# Mutating an antibody Fv against a Listeria BIG2 domain-containing protein

The target was a BIG2 domain-containing protein from Listeria monocytogenes, possibly a single domain of the full protein.

Target sequence: MEPTSVTVDSASKTVKVGETIKITAGVLPSGAPQDVTFTSSDEAKATVANDGTLTGVAKTTSAITVKVKTVSKPSIFKDVSVTVTDA

Starting antibody Fv: VH: EVQLVESGGSVVQPGRALRLSCAASGITFRIGLMYWVRQAPGKGLEWLGYIVLVNGRTYYADSVKGRFTISRDNSKNTLYLQMNSLRIEDTAVYYCAKLLPSLDEDSSLEIVWGQGTTVTVSS VL: QSVLTQPRSVSGSPGQSVTISCTGTSSDVLDDYGVSWYQQHPGKAPKFMIYDVSQRPSGVPDRFSGSKSGNTASLIISGLQAEDEADYYCSSKAGENKRVFGGGTQLTVL

Predicted complex (target, then binder):
């Protein structure tokens, strides 16, 4: 069964420099492979681990993007807008 | 001006350990991320891993995971690479690099590289 | 296991343009985020030339440009000069916050 969508707990996230928050993702339908990857568009501003842990690295002036893709069908993804603020 | 200076490279036997240092100056060290990259003789660049300076989180390439440890001491403005269980294929020039957002405006992404330090692993 | 494929060498004459390609072997290597390009002269540390596919860091001449089409990124060097003779590496994010380099391309200016 192929994935048809990625769900996320929020389409936008805000994190302070030096702090971490979690992006929680799921894959639909529930019978599809559930593995996802997380990729930051600007690691100088925020990094994201493979479990969805988002770390603030430096203050953003414009939001950056974390792309959440299914492993089995990478054309199925969801973008999360990320803002990093001063601590 | 921003400078990174690696040190600690030497000739060592297989199975030994070695610690490299990367001293930073001219920047706010605790902000941003830094990485280690190596280049074997006559070969291309290989990313080894990085550390997020503010909180110390690290990530490693599969080739060195479990053998190499990246750390830093923010009070000394110094990045470290601890290399354990060295193998002949670890022979390389080792570079540190820092990915800089501009501290005041973020207008352009910059990377500062050190000069490199040479590690030779041989019997 | 280079997931980024570059030609081993390219050449050009002074004043001409050359293109160095960088092709991902997996659809998720180059797909979403920009490619970086690095120049390395013999015995020197790499120099950051292009980020996010086409952006130039401060101090990089505008004769260096970058583009991406599909799963292939390109570094274009126009107005070729003798000092452009160097090795060029592409780099991209690989999933799980890892970075990879291409195998490198030796540019010769004839």
């Amino acid at each position: 069964m192929e994935p048809t969508s990625v769900t996320v707990d929020s389409a936008s996230k805000t994190v302070k420099v030096g702090e971490t928050i979690k992006i929680t993702a799921g894959v639909l339908p529930s019978g599809a492979p559930q593995d996802v990857t997380f990729t930051s568009s600007d690691e100088a501003k925020a990094t994201v681990a493979n479990d969805g842990t988002l770390t603030g690295v430096a203050k953003t002036t414009s939001a950056i993007t974390v792309k959440v893709k299914t492993v089995s069908k990478p054309s199925i993804f969801k973008d999360v807008s990320v803002t990093v603020t001063d601590a | 001006e921003v400078q990174l200076v690696e040190s600690g490279g030497s000739v060592v036997q297989p199975g030994r350990a070695l610690r490299l240092s990367c001293a930073a100056s001219g920047i706010t060290f605790r902000i941003g991320l830094m990485y280690w990259v190596r280049q074997a003789p006559g070969k291309g660049l290989e990313w080894l891993g990085y550390i997020v300076l503010v909180n110390g989180r690290t990530y490693y390439a599969d080739s060195v995971k479990g053998r190499f440890t990246i750390s830093r001491d923010n009070s000394k403005n110094t990045l470290y690479l601890q290399m354990n269980s060295l193998r002949i294929e670890d022979t390389a020039v080792y570079y540190c690099a820092k990915l800089l957002p501009s501290l005041d405006e973020d207008s352009s992404l910059e990377i500062v590289w050190g000069q490199g330090t040479t590690v030779t692993v041989s019997s | 296991q280079s997931v980024l494929t570059q030609p081993r060498s390219v050449s050009g004459s002074p004043g001409q343009s050359v293109t160095i390609s960088c092709t991902g072997t997996s659809s998720d290597v180059l797909d979403d985020y920009g490619v970086s390009w690095y120049q390395q002269h013999p015995g020197k540390a790499p120099k950051f030339m292009i980020y996010d596919v086409s952006q130039r860091p401060s101090g990089v001449p505008d004769r260096f440009s970058g583009s991406k089409s599909g799963n292939t990124a390109s570094l274009i060097i126009s107005g070729l000069q003798a000092e452009d003779e160097a090795d060029y590496y592409c780099s991209s994010k690989a999933g799980e916050n890892k970075r990879v380099f291409g195998g490198g391309t030796q540019l010769t200016v004839l």

The site centred on the target's strand-and-loop stretch from T37 to N50, which included the acidic pair D42 and E43. Around it lay a largely nonpolar patch (V17, G18, V57, A58) and the lysines K67 and K69. Numbering is sequential along each chain rather than by an antibody scheme, and residues without a heavy-chain or light-chain label belong to the target.

All structures and binding effects described here were inferred by computation, not observed in an experiment. Each candidate was built on and compared with the reference, meaning the best design up to that point.

## Heavy-chain V52N, N55G and D106N

With heavy-chain V52N, N55G and D106N in place, the binder was predicted to match the reference. In CDR-H2, heavy-chain V52 had packed on V57, whereas the asparagine lay against T47. The glycine gave up faint contact with G18, T20 and T55, and the new CDR-H3 asparagine just reached K59 and D86. The whole pose also changed, making individual effects hard to read. The starting design remained the reference.

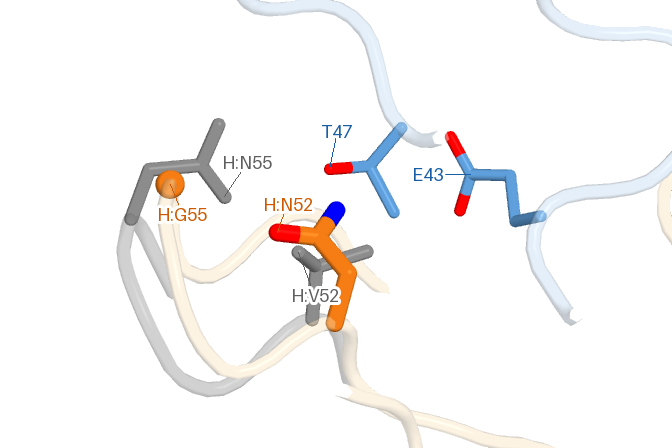
Heavy-chain V52N and N55G near target E43 and T47, with the old binder laid onto the new pose (old side chains gray, new ones orange, target residues blue). Throughout, dashed lines are the polar contacts of just the one model drawn; only those that persist from model to model count as bonds in the text.

## Heavy-chain V54Y

Heavy-chain V54Y yielded a binder computed to be equivalent to the reference. The CDR-H2 valine had rested on G18, and the larger ring also covered V17 and A87. Meanwhile, light-chain K93 gained a salt bridge with E43 but lost its hydrogen bond to the S40 backbone. The gains and loss may have cancelled, and the candidate was set aside.

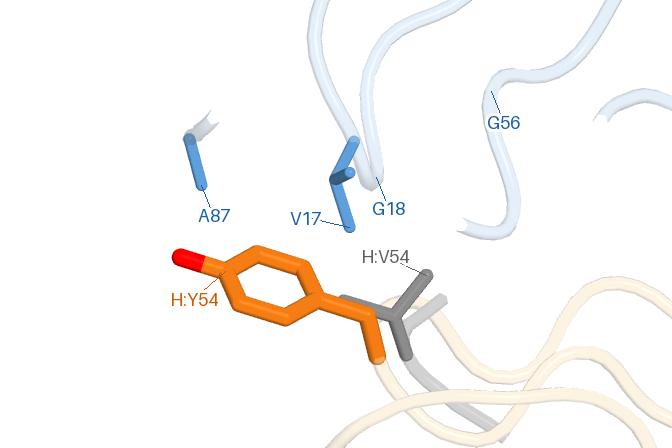
Heavy-chain V54Y with target V17, G18, G56 and A87.

## Heavy-chain I31L and G32I, light-chain E96G

With heavy-chain I31L and G32I and light-chain E96G, the modelled binder appeared to hold the target about as tightly. The two CDR-H1 positions had little contact before or after. In CDR-L3, glycine only grazed N50, where glutamate had packed, and heavy-chain P101 came away from A58. Those losses seemed tolerable, but the mutations were not kept.

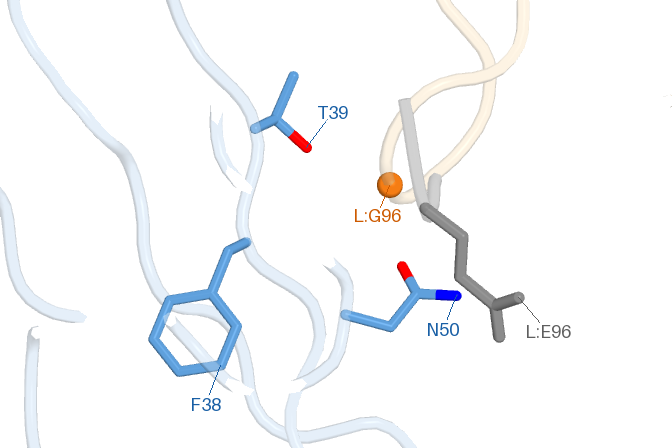
Light-chain E96G with target F38, T39 and N50.

## Light-chain D28E

With light-chain D28E installed, the candidate was expected to prove an equivalent binder. The longer CDR-L1 side chain packed on T37 instead of brushing K69, and heavy-chain L33 settled against V57. In what may have been an even trade, light-chain D32 lost its salt bridge with K69 and light-chain K93 its packing on T39. The reference stayed unchanged.

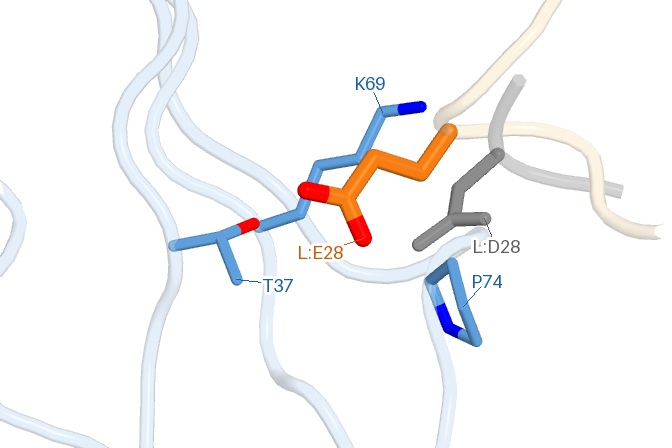
Light-chain D28E with target T37, K69 and P74.

## Heavy-chain G32Y, light-chain Y33H

Predicted binding after heavy-chain G32Y and light-chain Y33H was worse than that of the reference. Light-chain Y33 in CDR-L1 had lain across T39, S40, S41 and K67, while heavy-chain G32 had only skimmed V57. The candidate could not be placed reliably, so its contacts were unknown. The smaller, more polar histidine may have covered that surface poorly, or the added tyrosine may have crowded CDR-H1. Both were dropped.

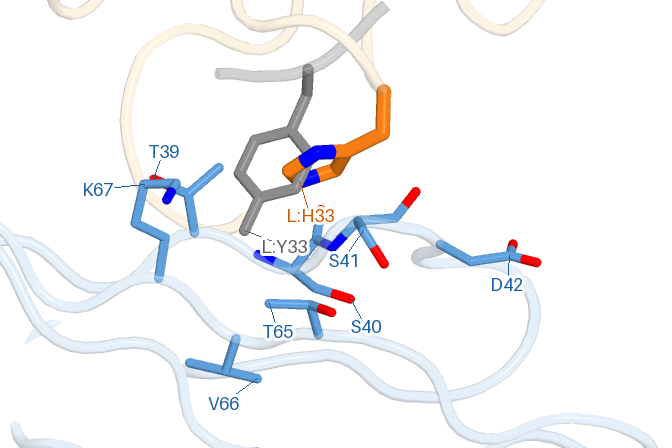
Light-chain Y33H, laid onto the earlier design's pose, with target T39, S40, S41 and K67.

## Heavy-chain Y35F and D106E, light-chain E96N

With heavy-chain Y35F and D106E and light-chain E96N in place, the binder was predicted to outperform the reference. Neither heavy-chain position, in CDR-H1 and CDR-H3 respectively, had steady target contact before or after. Light-chain N96 kept the packing on N50 and added T37, neutral polar neighbours well suited to an amide.

Elsewhere, heavy-chain Y59 packed on and hydrogen-bonded to T47, and heavy-chain P101 met A44. The benefit may therefore have been partly indirect, and no single mutation could be credited. All three entered the new reference.

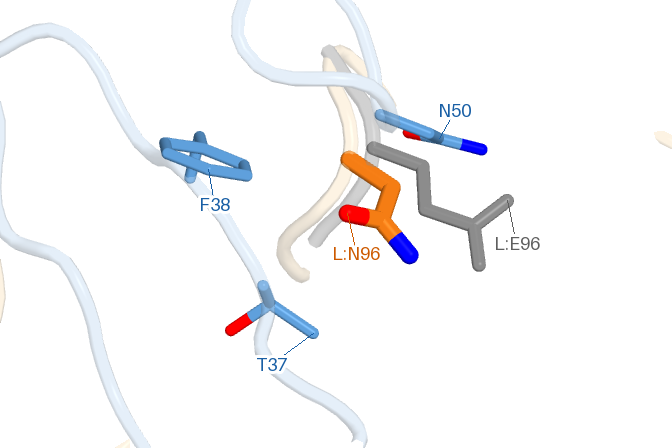
Light-chain E96N with target T37, F38 and N50.

## Heavy-chain V54Y on the updated reference

Heavy-chain V54Y, applied to this reference, yielded a tighter binder in the prediction. Valine already packed on V17 and G18 here, and tyrosine again extended to A87, a plausible fit of a broad ring over small nonpolar residues. Heavy-chain I31 gained packing on A58, and light-chain D31 gained packing and a hydrogen bond at T39. Heavy-chain Y59 let go of T47, and light-chain N97 of the V48 backbone.

The mutation was carried forward. Since the same ring contacts had brought no gain earlier, its value apparently depended on the rest of the interface.

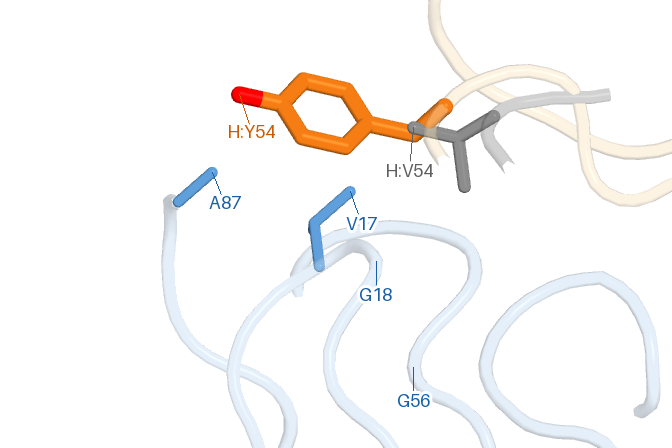
Heavy-chain V54Y beside target V17, G18, G56 and A87.

## Heavy-chain L99M, light-chain D31I

With heavy-chain L99M and light-chain D31I, the modelled binder appeared to hold the target less tightly. In CDR-H3, methionine packed on A44 as leucine had. In CDR-L1, isoleucine lost the aspartate's hydrogen bond and packing at T39, and nearby light-chain Y33 slipped off S40.

New contacts from light-chain L30, D32 and N97, to target P74, K69 and V48 respectively, did not compensate. Disturbing CDR-L1 on this polar surface was a plausible cause, though the mutations were not separated. Neither was kept.

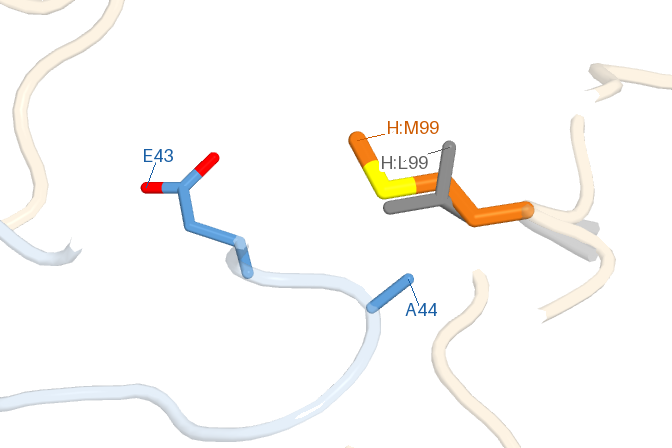
Heavy-chain L99M with target E43 and A44.

## Light-chain Y33S

With light-chain Y33S installed, the candidate was expected to prove a far inferior binder. The tyrosine had spanned T39, S40, S41 and K67, and without it no dependable pose emerged. As a lone mutation, this tied the loss to one position. Serine retained a hydroxyl but presumably lacked the reach and flat surface to bridge those target segments. The tyrosine stayed.

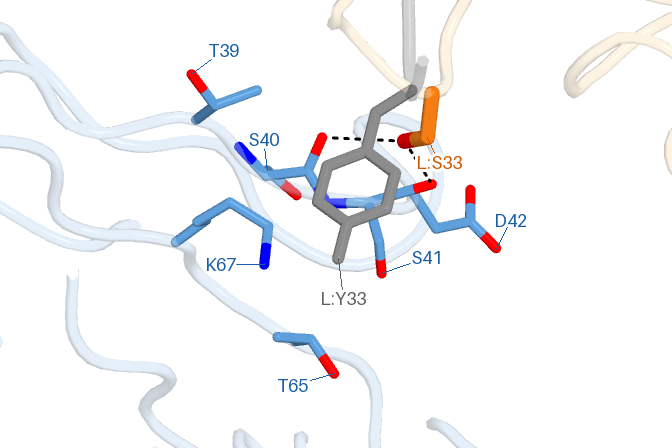
Light-chain Y33S with target T39, S40, S41, D42, T65 and K67.

## Heavy-chain Y54N, light-chain D31R

Computed binding after heavy-chain Y54N and light-chain D31R was far worse than that of the reference. The mutations removed both the ring over V17, G18 and A87 and the aspartate bonded to T39. Arginine may also have brought positive charge too close to K69. With no trustworthy pose for the candidate, these explanations remained inferences, and both mutations were discarded.

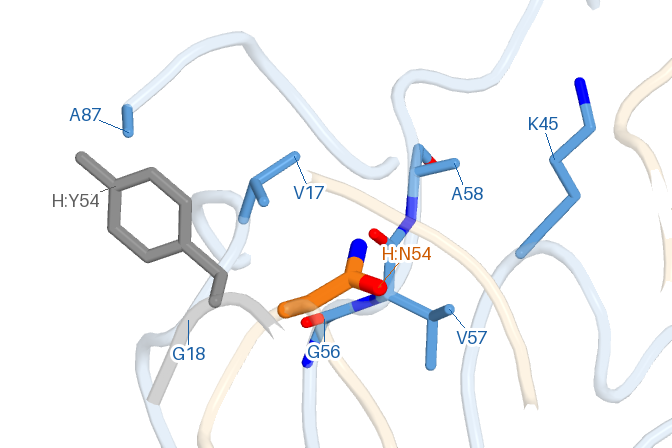
Heavy-chain Y54N, laid onto the earlier design's pose, with target V17, G18, V57 and A87.

## Light-chain N96H

With light-chain N96H in place, the binder was predicted to underperform the reference. By this stage the CDR-L3 asparagine made only glancing contact with N50, whereas histidine packed against it. The contacts did not explain the decline, and the asparagine was retained.

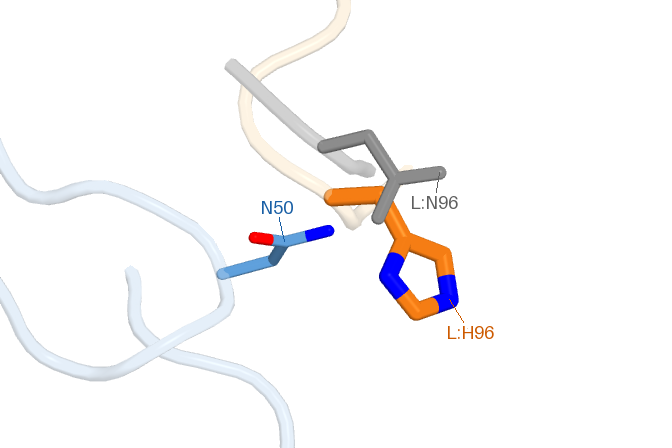
Light-chain N96H with target N50.

## Heavy-chain Y50S and P101W, light-chain Y33K

Heavy-chain Y50S and P101W with light-chain Y33K yielded a binder computed to be looser, in a different pose. The CDR-H3 proline had sat on A44, K45 and A58, while tryptophan lay against V17, A58, K59 and D86 and hydrogen-bonded to D86. However, heavy-chain S50 in CDR-H2 lost the packing on T47, and light-chain K33 left the tyrosine's patch and merely brushed S62. The tryptophan's contacts apparently could not offset the loss of both tyrosines, and the reference stood.

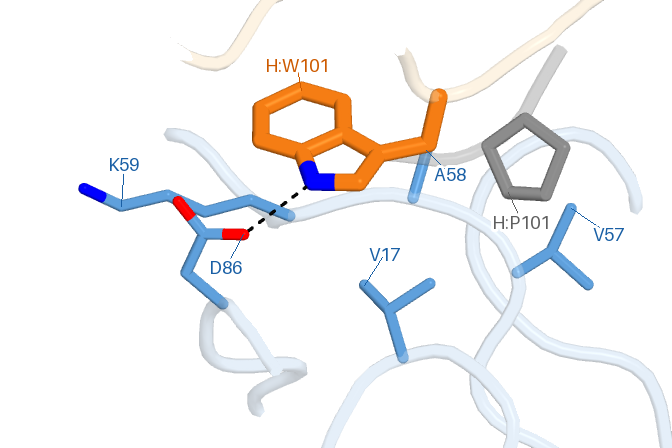
Heavy-chain P101W with target V17, A58, K59 and D86, the old binder laid onto the new pose.

## Light-chain K93R

With light-chain K93R, the modelled binder appeared to grip the target more tightly. The CDR-L3 lysine had packed on T39 and E43. Arginine gave up T39 but stayed against E43, forming a salt bridge with it and a hydrogen bond to the S40 backbone. Its broad guanidinium group probably served both partners at once more easily than lysine's amine could.

Hydrogen bonds also appeared from heavy-chain E105 to S62 and from light-chain N97 to the F38 and V48 backbones. This candidate became the reference.

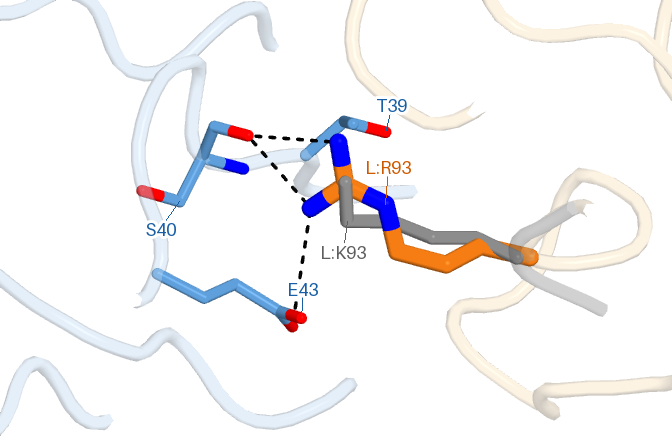
Light-chain K93R with target T39, S40 and E43.

## Heavy-chain L109R, light-chain G95S

With heavy-chain L109R and light-chain G95S installed, the candidate was expected to prove a superior binder. The CDR-H3 leucine had scarcely reached D42 and A44, whereas arginine formed a salt bridge with D42. Light-chain position 95 in CDR-L3 only grazed T37 before and after. The new charge pair was the likelier explanation, although it was never tested alone. Both mutations were carried forward.

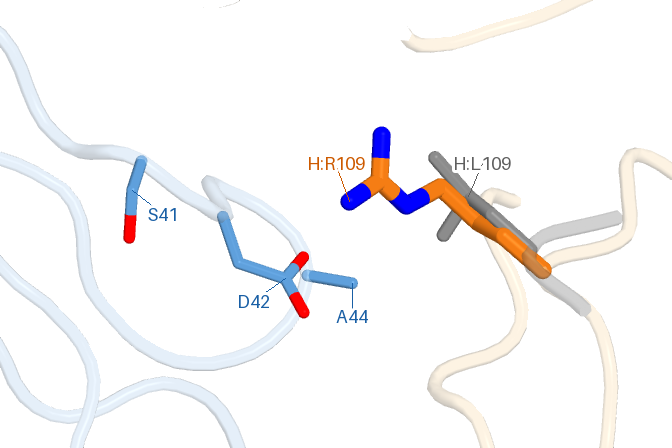
Heavy-chain L109R with target S41, D42 and A44.

## Heavy-chain L33S and D104S

Predicted binding after heavy-chain L33S and D104S was far worse than that of the reference. The CDR-H1 leucine had lightly touched E43, T47 and V57, of which serine kept only V57. The CDR-H3 mutation removed a slight contact with T61.

Such small direct changes hardly explained the drop. Elsewhere, heavy-chain P101 lost A44, light-chain Y33 lost T65 and light-chain N97 lost its bond to F38, although heavy-chain G32 gained a backbone hydrogen bond with V57. One or both original residues may have supported the loops' shape, and both were retained.

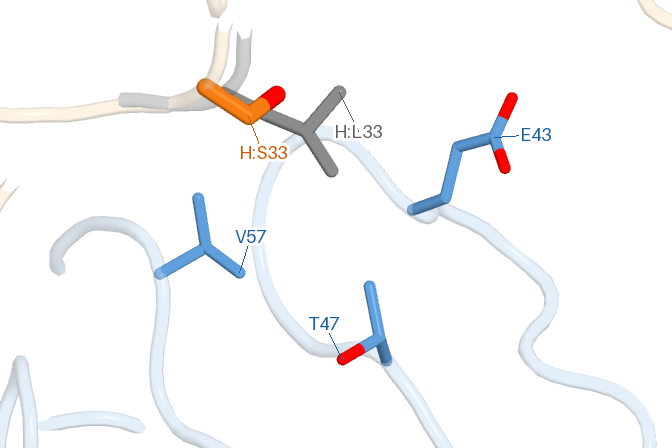
Heavy-chain L33S with target E43, T47 and V57.

## The final design

The best design came from the candidate that added heavy-chain L109R and light-chain G95S. It also carried heavy-chain Y35F, V54Y and D106E and light-chain K93R and E96N. Its interface was modelled with confidence, and it was predicted to bind far better than the starting Fv.

Final sequence: VH: EVQLVESGGSVVQPGRALRLSCAASGITFRIGLMFWVRQAPGKGLEWLGYIVLYNGRTYYADSVKGRFTISRDNSKNTLYLQMNSLRIEDTAVYYCAKLLPSLDEESSREIVWGQGTTVTVSS VL: QSVLTQPRSVSGSPGQSVTISCTGTSSDVLDDYGVSWYQQHPGKAPKFMIYDVSQRPSGVPDRFSGSKSGNTASLIISGLQAEDEADYYCSSRASNNKRVFGGGTQLTVL

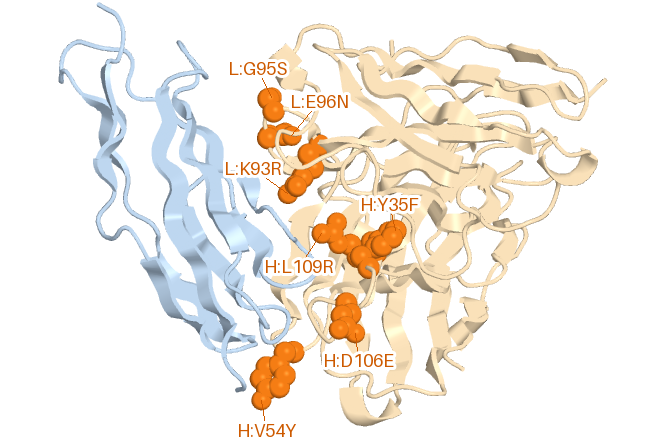
The whole final complex, with the target pale blue, the binder pale orange and the side chains that differ from the start as orange spheres.

## What this target wanted from a binder

The predictions favored positive charge facing the target's acidic loop, with light-chain R93 and R99 on E43 and heavy-chain R109 on D42. They also favored aromatic coverage, most clearly from light-chain Y33 across T39 to S41, T65 and K67. Heavy-chain Y54 over V17, G18 and A87 helped in a suitable background.

The preferred interface kept heavy-chain Y50 on T47 and compact nonpolar side chains at heavy-chain V52, L99 and P101, facing target V57, A44 and A58. Light-chain D32 supplied an acid for K69, and light-chain N96 and N97 provided small neutral polar residues beside target N50, F38 and V48.

The predictions went against histidine at light-chain position 96 and every candidate that replaced light-chain Y33. With less certainty about the cause, they also disfavored combinations that put isoleucine or arginine at light-chain position 31, or shrank heavy-chain Y50, Y54, or L33 and D104. Sparse target contact did not make a residue safe to replace.